Editing a nanobody against a Phyllobacterium signal recognition particle protein

The surface covered by this nanobody was a mostly helical face of a signal recognition particle protein from Phyllobacterium, where methionines, a proline and a phenylalanine lay among serines and glutamines. The target sequence may represent just one domain. Nothing here was measured: the structures were modelled, and every effect on binding was a computational judgement of the predicted interface.

Target sequence: MKMMPKVLTAFTAIVLLMSAAKGDSLKSMTVASELGAIIASEEFCDLAFDQAAIEAFIEKHVDAADTGFAPTMNMMVESQKFQLNEMKGSAKTAHCAQIRRSAKVNHLIQ

Starting nanobody: QVQLQESGGGLVQAGGSLRLSCAASGSDDPIQAAGWYRQAPGKQREFVAISYDENSQYAGSVKGRFTISRDNAKNTVYLQMNSLEPEDTAVYYCNVAIGDGQYWGQGTQVTVSA

Predicted starting complex, target first:
């Protein structure tokens, strides 16, 4: 099985991919999974994301013709929430610290 | 209209294996993401596995024993379940993102006897 990077690593990879995306194809499923993991953590980490910033991020990085993005992201959000319910203590603290960093890098919070 | 057909469930002794299938019909679009969830009697539904892009994720309780896979040519998702334990007894549901929608199967019973 491919080792899924921790939420931290996956979010970092998305940021790097988007930053270097001039001339490259954008893979909407990668965006759905990475943004979905960030969104799933909003309540869990006591964050409040800028809704207009989320919309702007999607508009910038996801082709409007990709009708599969929304249902895929919804599935990623739900699966991540189930996995977060098992996370306690220092693991939660570390996860939420990285979610906050990823959200700031992507301008979803100040 | 998209329909999901689940199969492969049944009764098996502990230590055995089963392979669940979930075939999508009614769409020309490939499956973009697929997952499996399960619900034991009197318990909340729980996540089992999800496949998206070239990646897969698993619940801790099944990691190393279960494998999710997809055959996009057949628009079918699979769950290979090895080293089954009585605690794996549940109704298993597939969930699929295909086209512009998300769909659930009707569920298939898996019963693992001691």
């Amino acid at each position: 099985m491919k080792m899924m990077p921790k939420v931290l690593t996956a979010f970092t990879a998305i940021v790097l991919l988007m930053s270097a995306a001039k001339g490259d194809s954008l893979k909407s499923m990668t965006v759905a999974s990475e943004l979905g993991a960030i969104i799933a953590s909003e309540e869990f980490c006591d964050l409040a994301f800028d809704q207009a910033a989320i919309e702007a991020f999607i508009e910038k990085h996801v082709d409007a013709a990709d009708t599969g993005f929304a249902p895929t992201m919804n599935m990623m959000v739900e699966s991540q929430k189930f996995q977060l319910n098992e996370m306690k203590g220092s693991a939660k603290t570390a996860h939420c610290a990285q979610i906050r960093r990823s959200a700031k890098v992507n301008h979803l919070i100040q | 209209q998209v329909q999901l057909q689940e199969s492969g469930g049944g009764l098996v002794q502990a230590g055995g294996s089963l392979r669940l299938s979930c075939a999508a019909s009614g769409s020309d679009d490939p499956i973009q993401a697929a997952g499996w969830y399960r619900q034991a009697p009197g318990k909340q539904r729980e996540f089992v596995a999800i496949s998206y892009d070239e990646n897969s994720q698993y619940a801790g309780s099944v990691k190393g024993r279960f494998t999710i896979s997809r055959d996009n040519a057949k628009n079918t998702v699979y769950l290979q379940m090895n080293s089954l334990e009585p605690e794996d007894t549940a109704v298993y549901y597939c969930n699929v993102a295909i086209g512009d929608g998300q769909y659930w199967g009707q569920g298939t019973q898996v019963t693992v006897s001691a």

Numbering runs sequentially along each chain, without an antibody scheme. At the start, binder A33, I50, N95 and Q102 gathered around target M75, while binder A97 lay against target P71 and binder Y52 against target S33 and M76. The framework residues Y37 and F47 covered target F82, with F47 also reaching S79 and Q83. Binder Q57 hydrogen-bonded to target Q80 and Q83.

Every edit below was in the binder. Each candidate was made from, and compared with, the best design up to that point, called the reference.

1. D100S with Q102L was predicted to be severely damaging. In CDR3, D100 had only grazed target T67 and P71, while Q102 had rested on target M75. The candidate had no reliable bound pose, so its new contacts were unknown. Leucine might seem a natural partner for methionine, but the pair removed both a charge and an amide, and either loss could have mattered.

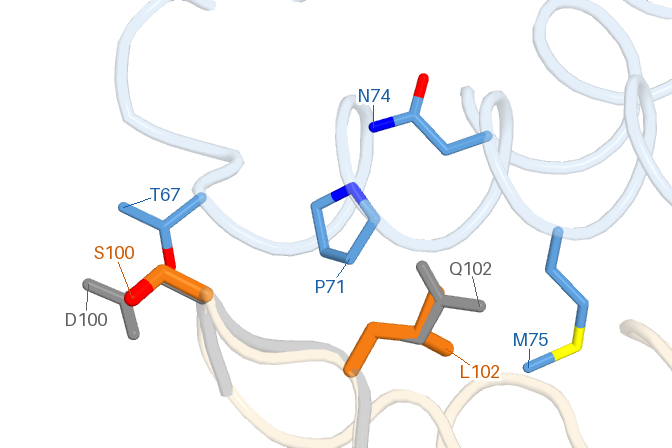
Q102L and D100S near target T67, P71, N74 and M75, with old side chains in gray, new ones in orange and target residues in blue. Only one of the repeated predictions is pictured each time, with dashes for its possible hydrogen bonds; the text goes by what most predictions agree on, which may be fewer bonds.

2. Q102F alone was also predicted to be very damaging. A rigid ring replaced the flexible amide beside target M75, and the binder could no longer be placed with confidence. With only one edit involved, this suggested that the site needed polarity, a slimmer side chain, or both.

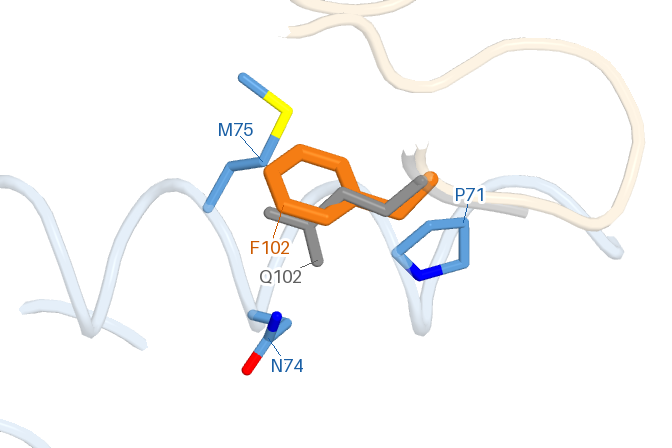
Q102F overlaid on the reference pose, with target P71, N74 and M75.

3. For A33F plus N55W, the prediction was heavy damage. Binder A33 in CDR1 had sat against target M75, whereas N55 in CDR2 had no consistent partner. No convincing complex emerged. Crowding by phenylalanine in a space occupied by a methyl group was plausible, though the tryptophan could not be cleared of blame.

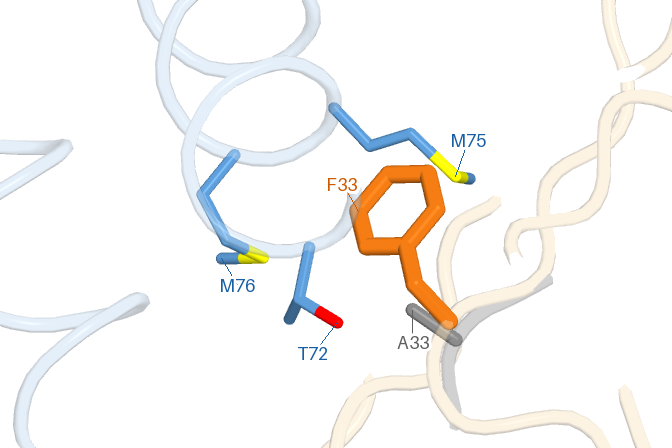
A33F overlaid on the reference pose, with target T72, M75 and M76.

4. Combining A97Y and G101E was predicted to be highly damaging. Both CDR3 residues had faced target P71, the alanine in direct contact and the glycine just brushing it, and the candidate's pose was uncertain. Tyrosine may have been too large, or the loop may have needed glycine's backbone freedom.

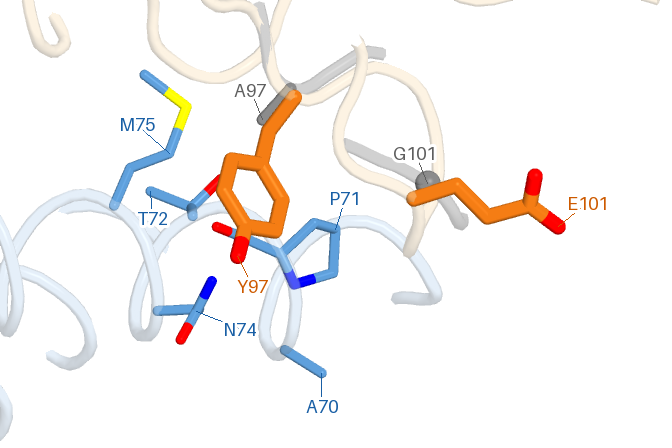
A97Y and G101E overlaid on the reference pose, with target P71, T72, N74 and M75.

5. I50T together with Q102G was predicted to do major damage. Binder I50 in CDR2 had lain across target M75 and S79, and Q102 had also met M75. The candidate found no dependable pose. Both edits stripped side-chain surface from around the same methionine, a likely cause that could not be assigned to either one.

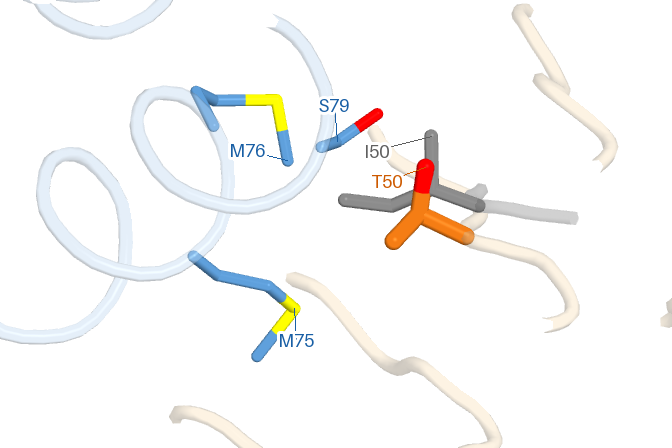
I50T beside target M75, M76 and S79.

6. Q57R paired with Q102L was predicted to be strongly damaging. Binder Q57 had hydrogen-bonded to target Q80 and Q83, and arginine, being longer and unable to accept hydrogen bonds through its side chain, might not reproduce that arrangement. However, the pose was unresolved, and Q102L had also been present in candidate 1, so the arginine's own effect remained unknown.

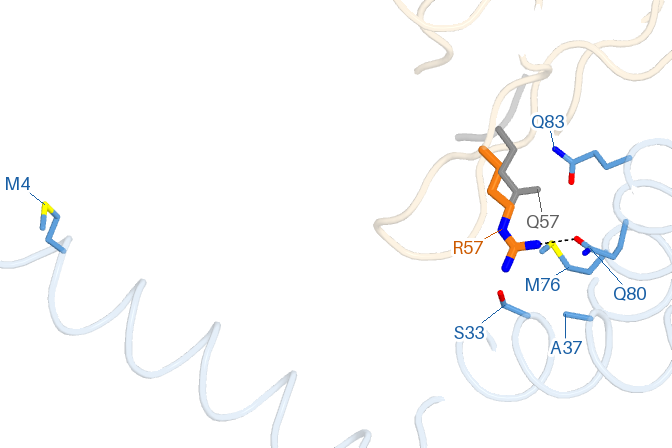
Q57R with target S33, M76, Q80 and Q83.

7. Y52L with Y58A was predicted to be tolerated, with no real change. In CDR2, leucine kept the tyrosine's contacts with target S33 and M76 and added target T72, which binder A33 now reached as well. Alanine gave up the faint contact between binder Y58 and target Q83. Neither ring appeared essential, and the reference stayed the same.

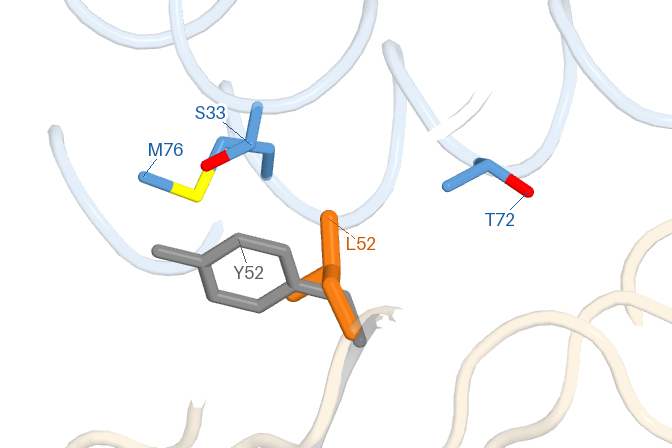
Y52L with target S33, T72 and M76, the old binder overlaid on the new pose.

8. The prediction for Y52R plus N95F was severe damage. Binder Y52 had covered target S33 and M76, and N95 in CDR3 had touched target M75. No trustworthy pose remained. A charge against methionine could have been costly, as could a bulky ring in place of a small amide, and the candidate did not separate the two.

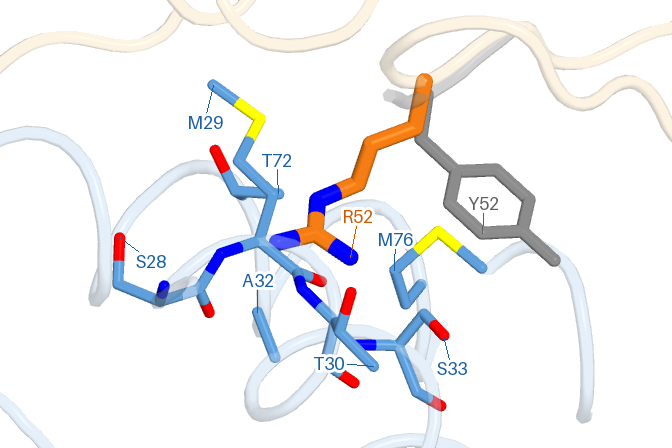
Y52R overlaid on the reference pose, with target M29, S33, T72 and M76.

9. Q102E was predicted to be advantageous, and this candidate became the reference. Glutamate rested on target M75 just as glutamine had, so the contacts did not explain the gain. The edit preserved length and shape while adding a negative charge, consistent with a site that suited a slender, polar side chain.

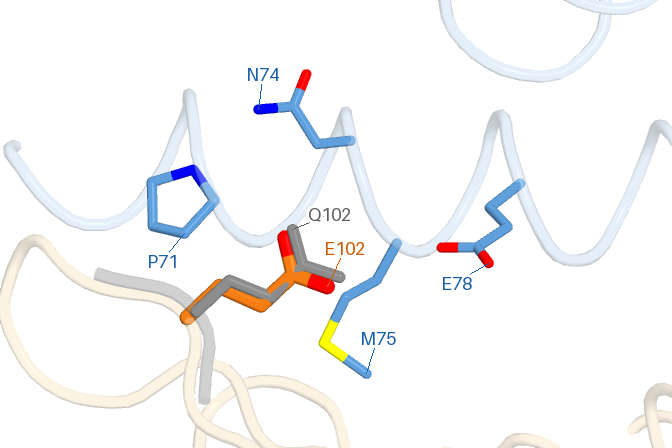
Q102E with target P71, N74, M75 and E78.

10. D28I was predicted to be tolerated, making little difference, and was not kept. Neither aspartate nor isoleucine at this CDR1 position held a consistent contact with the target. A large change in chemistry probably counted for little because it lay outside the interface.

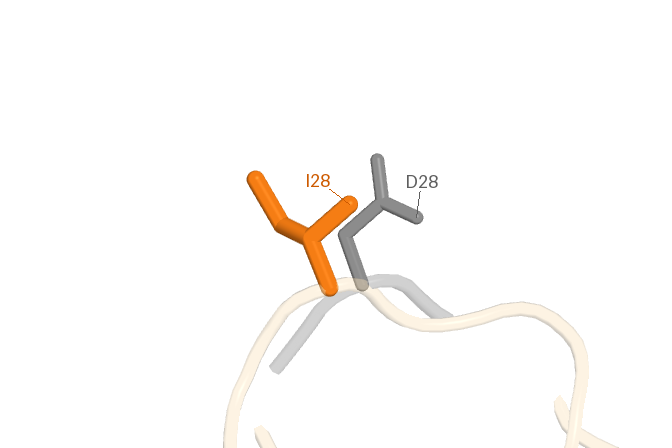
D28I, with no target residue close enough to be drawn.

11. Q32R and Y52W together were predicted to be advantageous, and both were carried forward. In CDR1, Q32 had touched target M29 and G68 and hydrogen-bonded to T72. Arginine kept the first two contacts, exchanged that hydrogen bond for one to target S28, and formed a salt bridge with target D66. Tryptophan retained the tyrosine's partners, target S33 and M76. Nearby, binder I50 gained target M76 and binder D53 gained target M29. The charge pair and the broader ring were both plausible contributors, but neither was added alone.

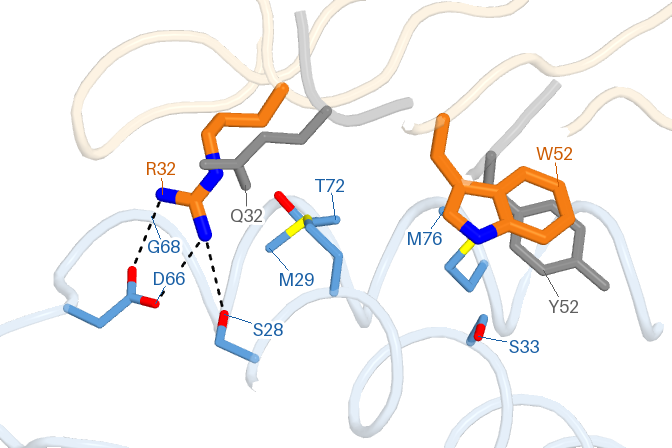
Q32R and Y52W with target S28, M29, S33, D66, G68, T72 and M76.

12. A33V was predicted to be advantageous and joined the reference. Where alanine had met only target M75, valine fitted against T72, M75 and M76. The gain came even though binder I50 lost its contacts with those methionines and binder R32 stopped lying against target G68. The two extra methyl groups probably filled a small hydrophobic hollow on the helix.

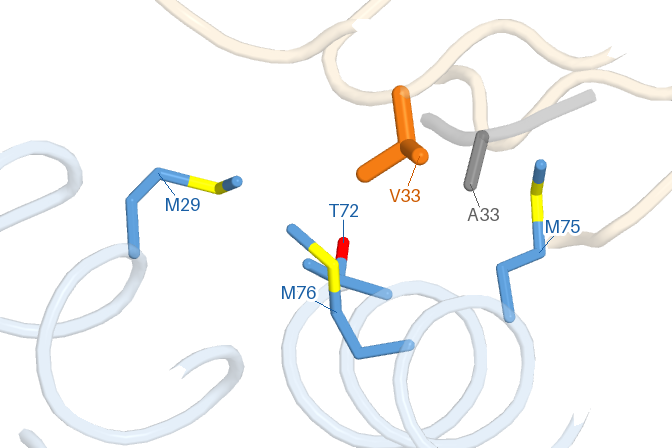
A33V with target M29, T72, M75 and M76.

13. R32F was predicted to be damaging. In the reference, arginine lay along target M29, paired with D66 and hydrogen-bonded to the backbone of G68. Phenylalanine merely rested against G68. Binder W52 and D53 also lost target M29, and binder V33 lost target M76, although binder A97 regained target P71. The arginine's polar interactions seemed to anchor this edge and help seat its neighbours, and it was retained.

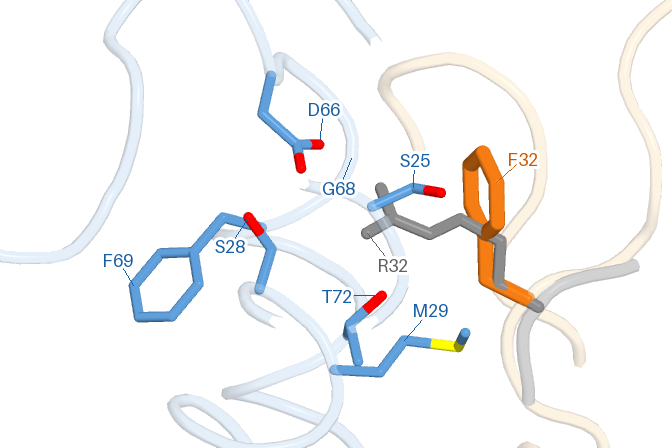
R32F with target S28, M29, D66, G68 and T72.

14. For D53I, the prediction was a tolerated edit with no net gain, so it was not adopted. Isoleucine in CDR2 touched target M29, as aspartate had. Binder W52 lost M29 but gained a hydrogen bond to target S33, while binder R32 and A97 settled against target G68 and P71, respectively. The contacts seemed to be redistributed without benefit from the more hydrophobic side chain.

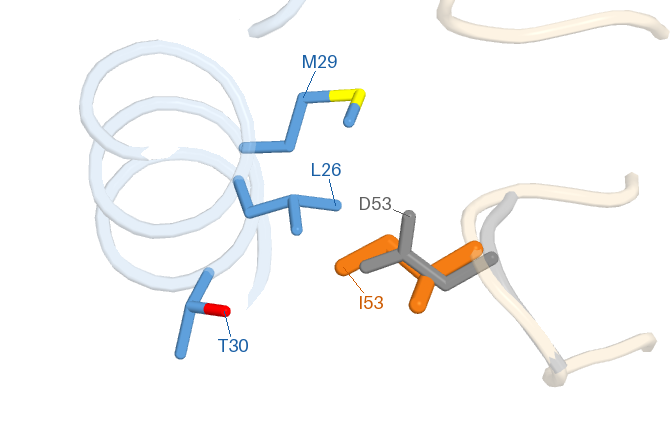
D53I with target L26, M29 and T30, the old binder overlaid on the new pose.

15. V33W was predicted to be extremely damaging. Valine had nestled against target T72, M75 and M76, and with tryptophan there was no credible bound arrangement. The likeliest reading was a hollow with room for a little more than alanine but not for an aromatic ring, which also fitted the phenylalanine in candidate 3.

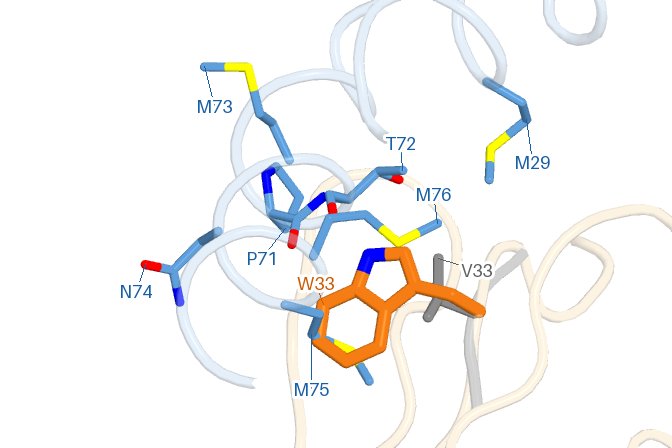
V33W overlaid on the reference pose, with target M29, T72, M75 and M76.

16. Heavy damage was predicted for E102Y. In this reference, glutamate both touched target M75 and hydrogen-bonded to target N74. Tyrosine kept M75 and reached target P71 but lost the hydrogen bond. Added ring contact apparently could not replace a well-placed polar tip, in line with the earlier candidates carrying phenylalanine, leucine or glycine here.

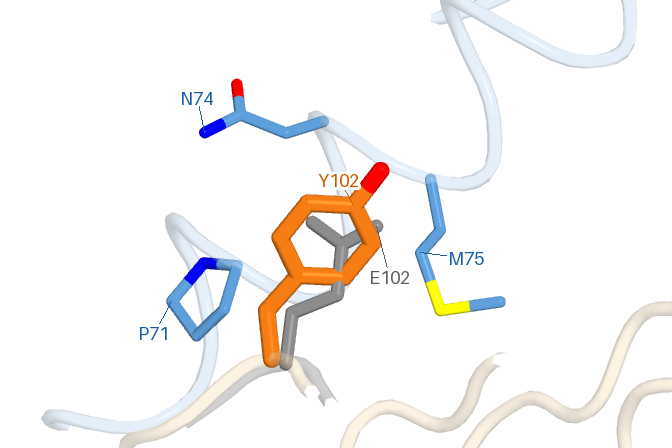
E102Y with target P71, N74 and M75.

17. W52M was predicted to be damaging. Methionine reached the same target residues as tryptophan, M29, S33 and M76, so the partners alone did not explain the decline. Binder V33 lost target M76, while binder R32 and A97 gained target G68 and P71, respectively. A broad, rigid ring may have filled this site better than a flexible chain. Still, leucine had been tolerated in place of tyrosine in candidate 7, so aromaticity did not look like a strict requirement.

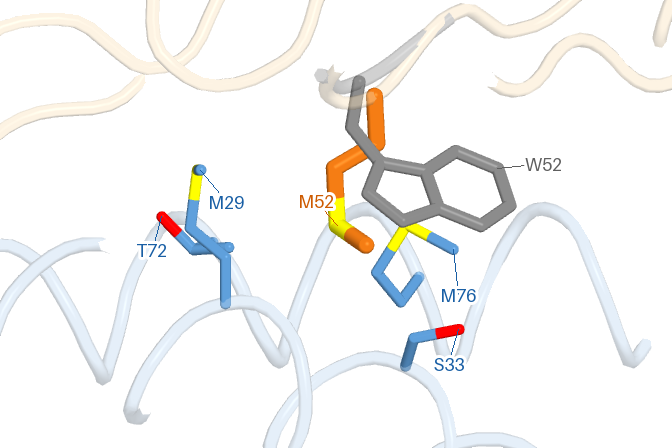
W52M with target M29, S33, T72 and M76.

18. G99Q was predicted to be tolerated, leaving the reference unchanged. Glycine and glutamine at this CDR3 position both only skimmed target G68. The added side chain presumably had room but found no useful partner.

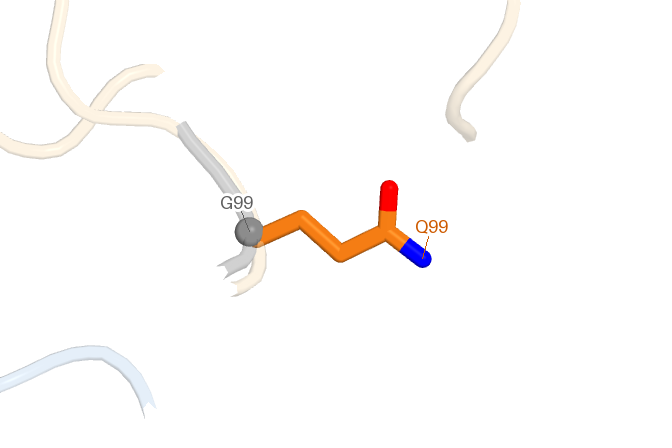
G99Q, with no target residue close enough to be drawn.

19. D53G was predicted to be tolerated, with about the same result as the reference, and was not kept. Removing the side chain left only a marginal contact with target M29, while binder R32 picked up target G68 and binder A97 picked up target P71. Since aspartate, isoleucine and glycine all fared alike, this side chain probably contributed little.

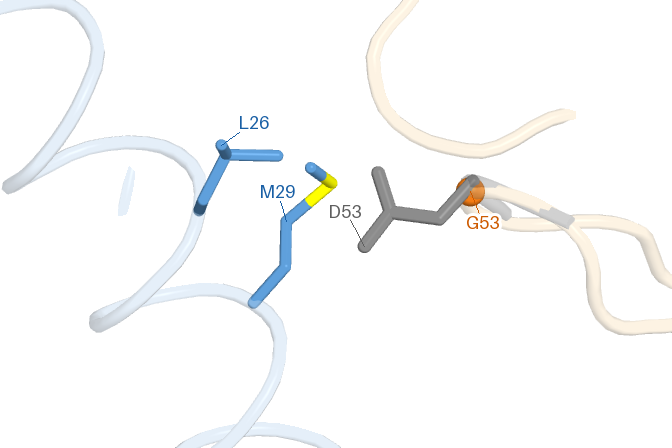
D53G with target L26 and M29.

The best design overall was candidate 12, carrying Q32R, A33V, Y52W and Q102E. Its interface was modelled with confidence, and it was predicted to be far better than the starting nanobody.

Final nanobody: QVQLQESGGGLVQAGGSLRLSCAASGSDDPIRVAGWYRQAPGKQREFVAISWDENSQYAGSVKGRFTISRDNAKNTVYLQMNSLEPEDTAVYYCNVAIGDGEYWGQGTQVTVSA

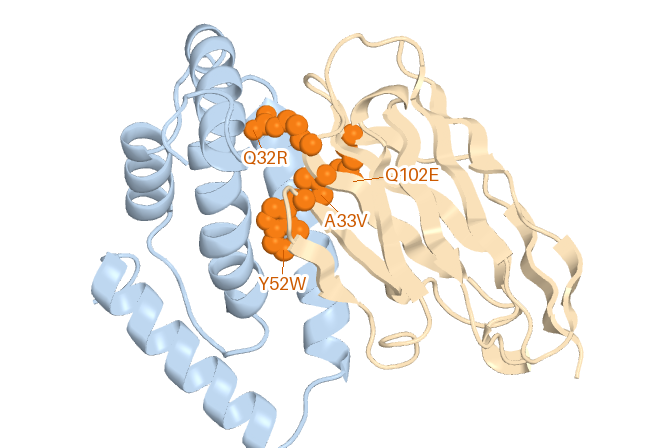
The whole final complex, with the target in pale blue, the binder in pale orange and side chains that differ from the start as orange spheres.

For this target, the predictions favored a close hydrophobic fit over the methionines, flanked by specific polar contacts. Binder position 33 did best with a small, branched valine against target T72, M75 and M76. Position 52 favored a large nonpolar surface, with tryptophan spanning target M29, S33 and M76. At one edge, arginine at binder position 32 suited target D66 and the G68 backbone. At another, glutamate at binder position 102 suited target N74 and M75.

The remaining interface included binder Y37 and F47 over target F82, I50 on target S79, Q57 bonded to target Q80 and Q83, N95 on target M75, and D100 on target T67. These were never edited individually, so keeping them was prudent rather than shown to be necessary. Binder positions 28, 53 and 99 accepted the substitutions tried, as did 58 within a pair of edits.

The predictions argued against aromatic rings at binder positions 33 and 102, against trading the arginine at 32 for a hydrophobic ring, and against swapping the tryptophan at 52 for methionine. Even on this methionine-rich face, added hydrophobic bulk was favored only where there seemed to be room for it and no key polar contact was sacrificed.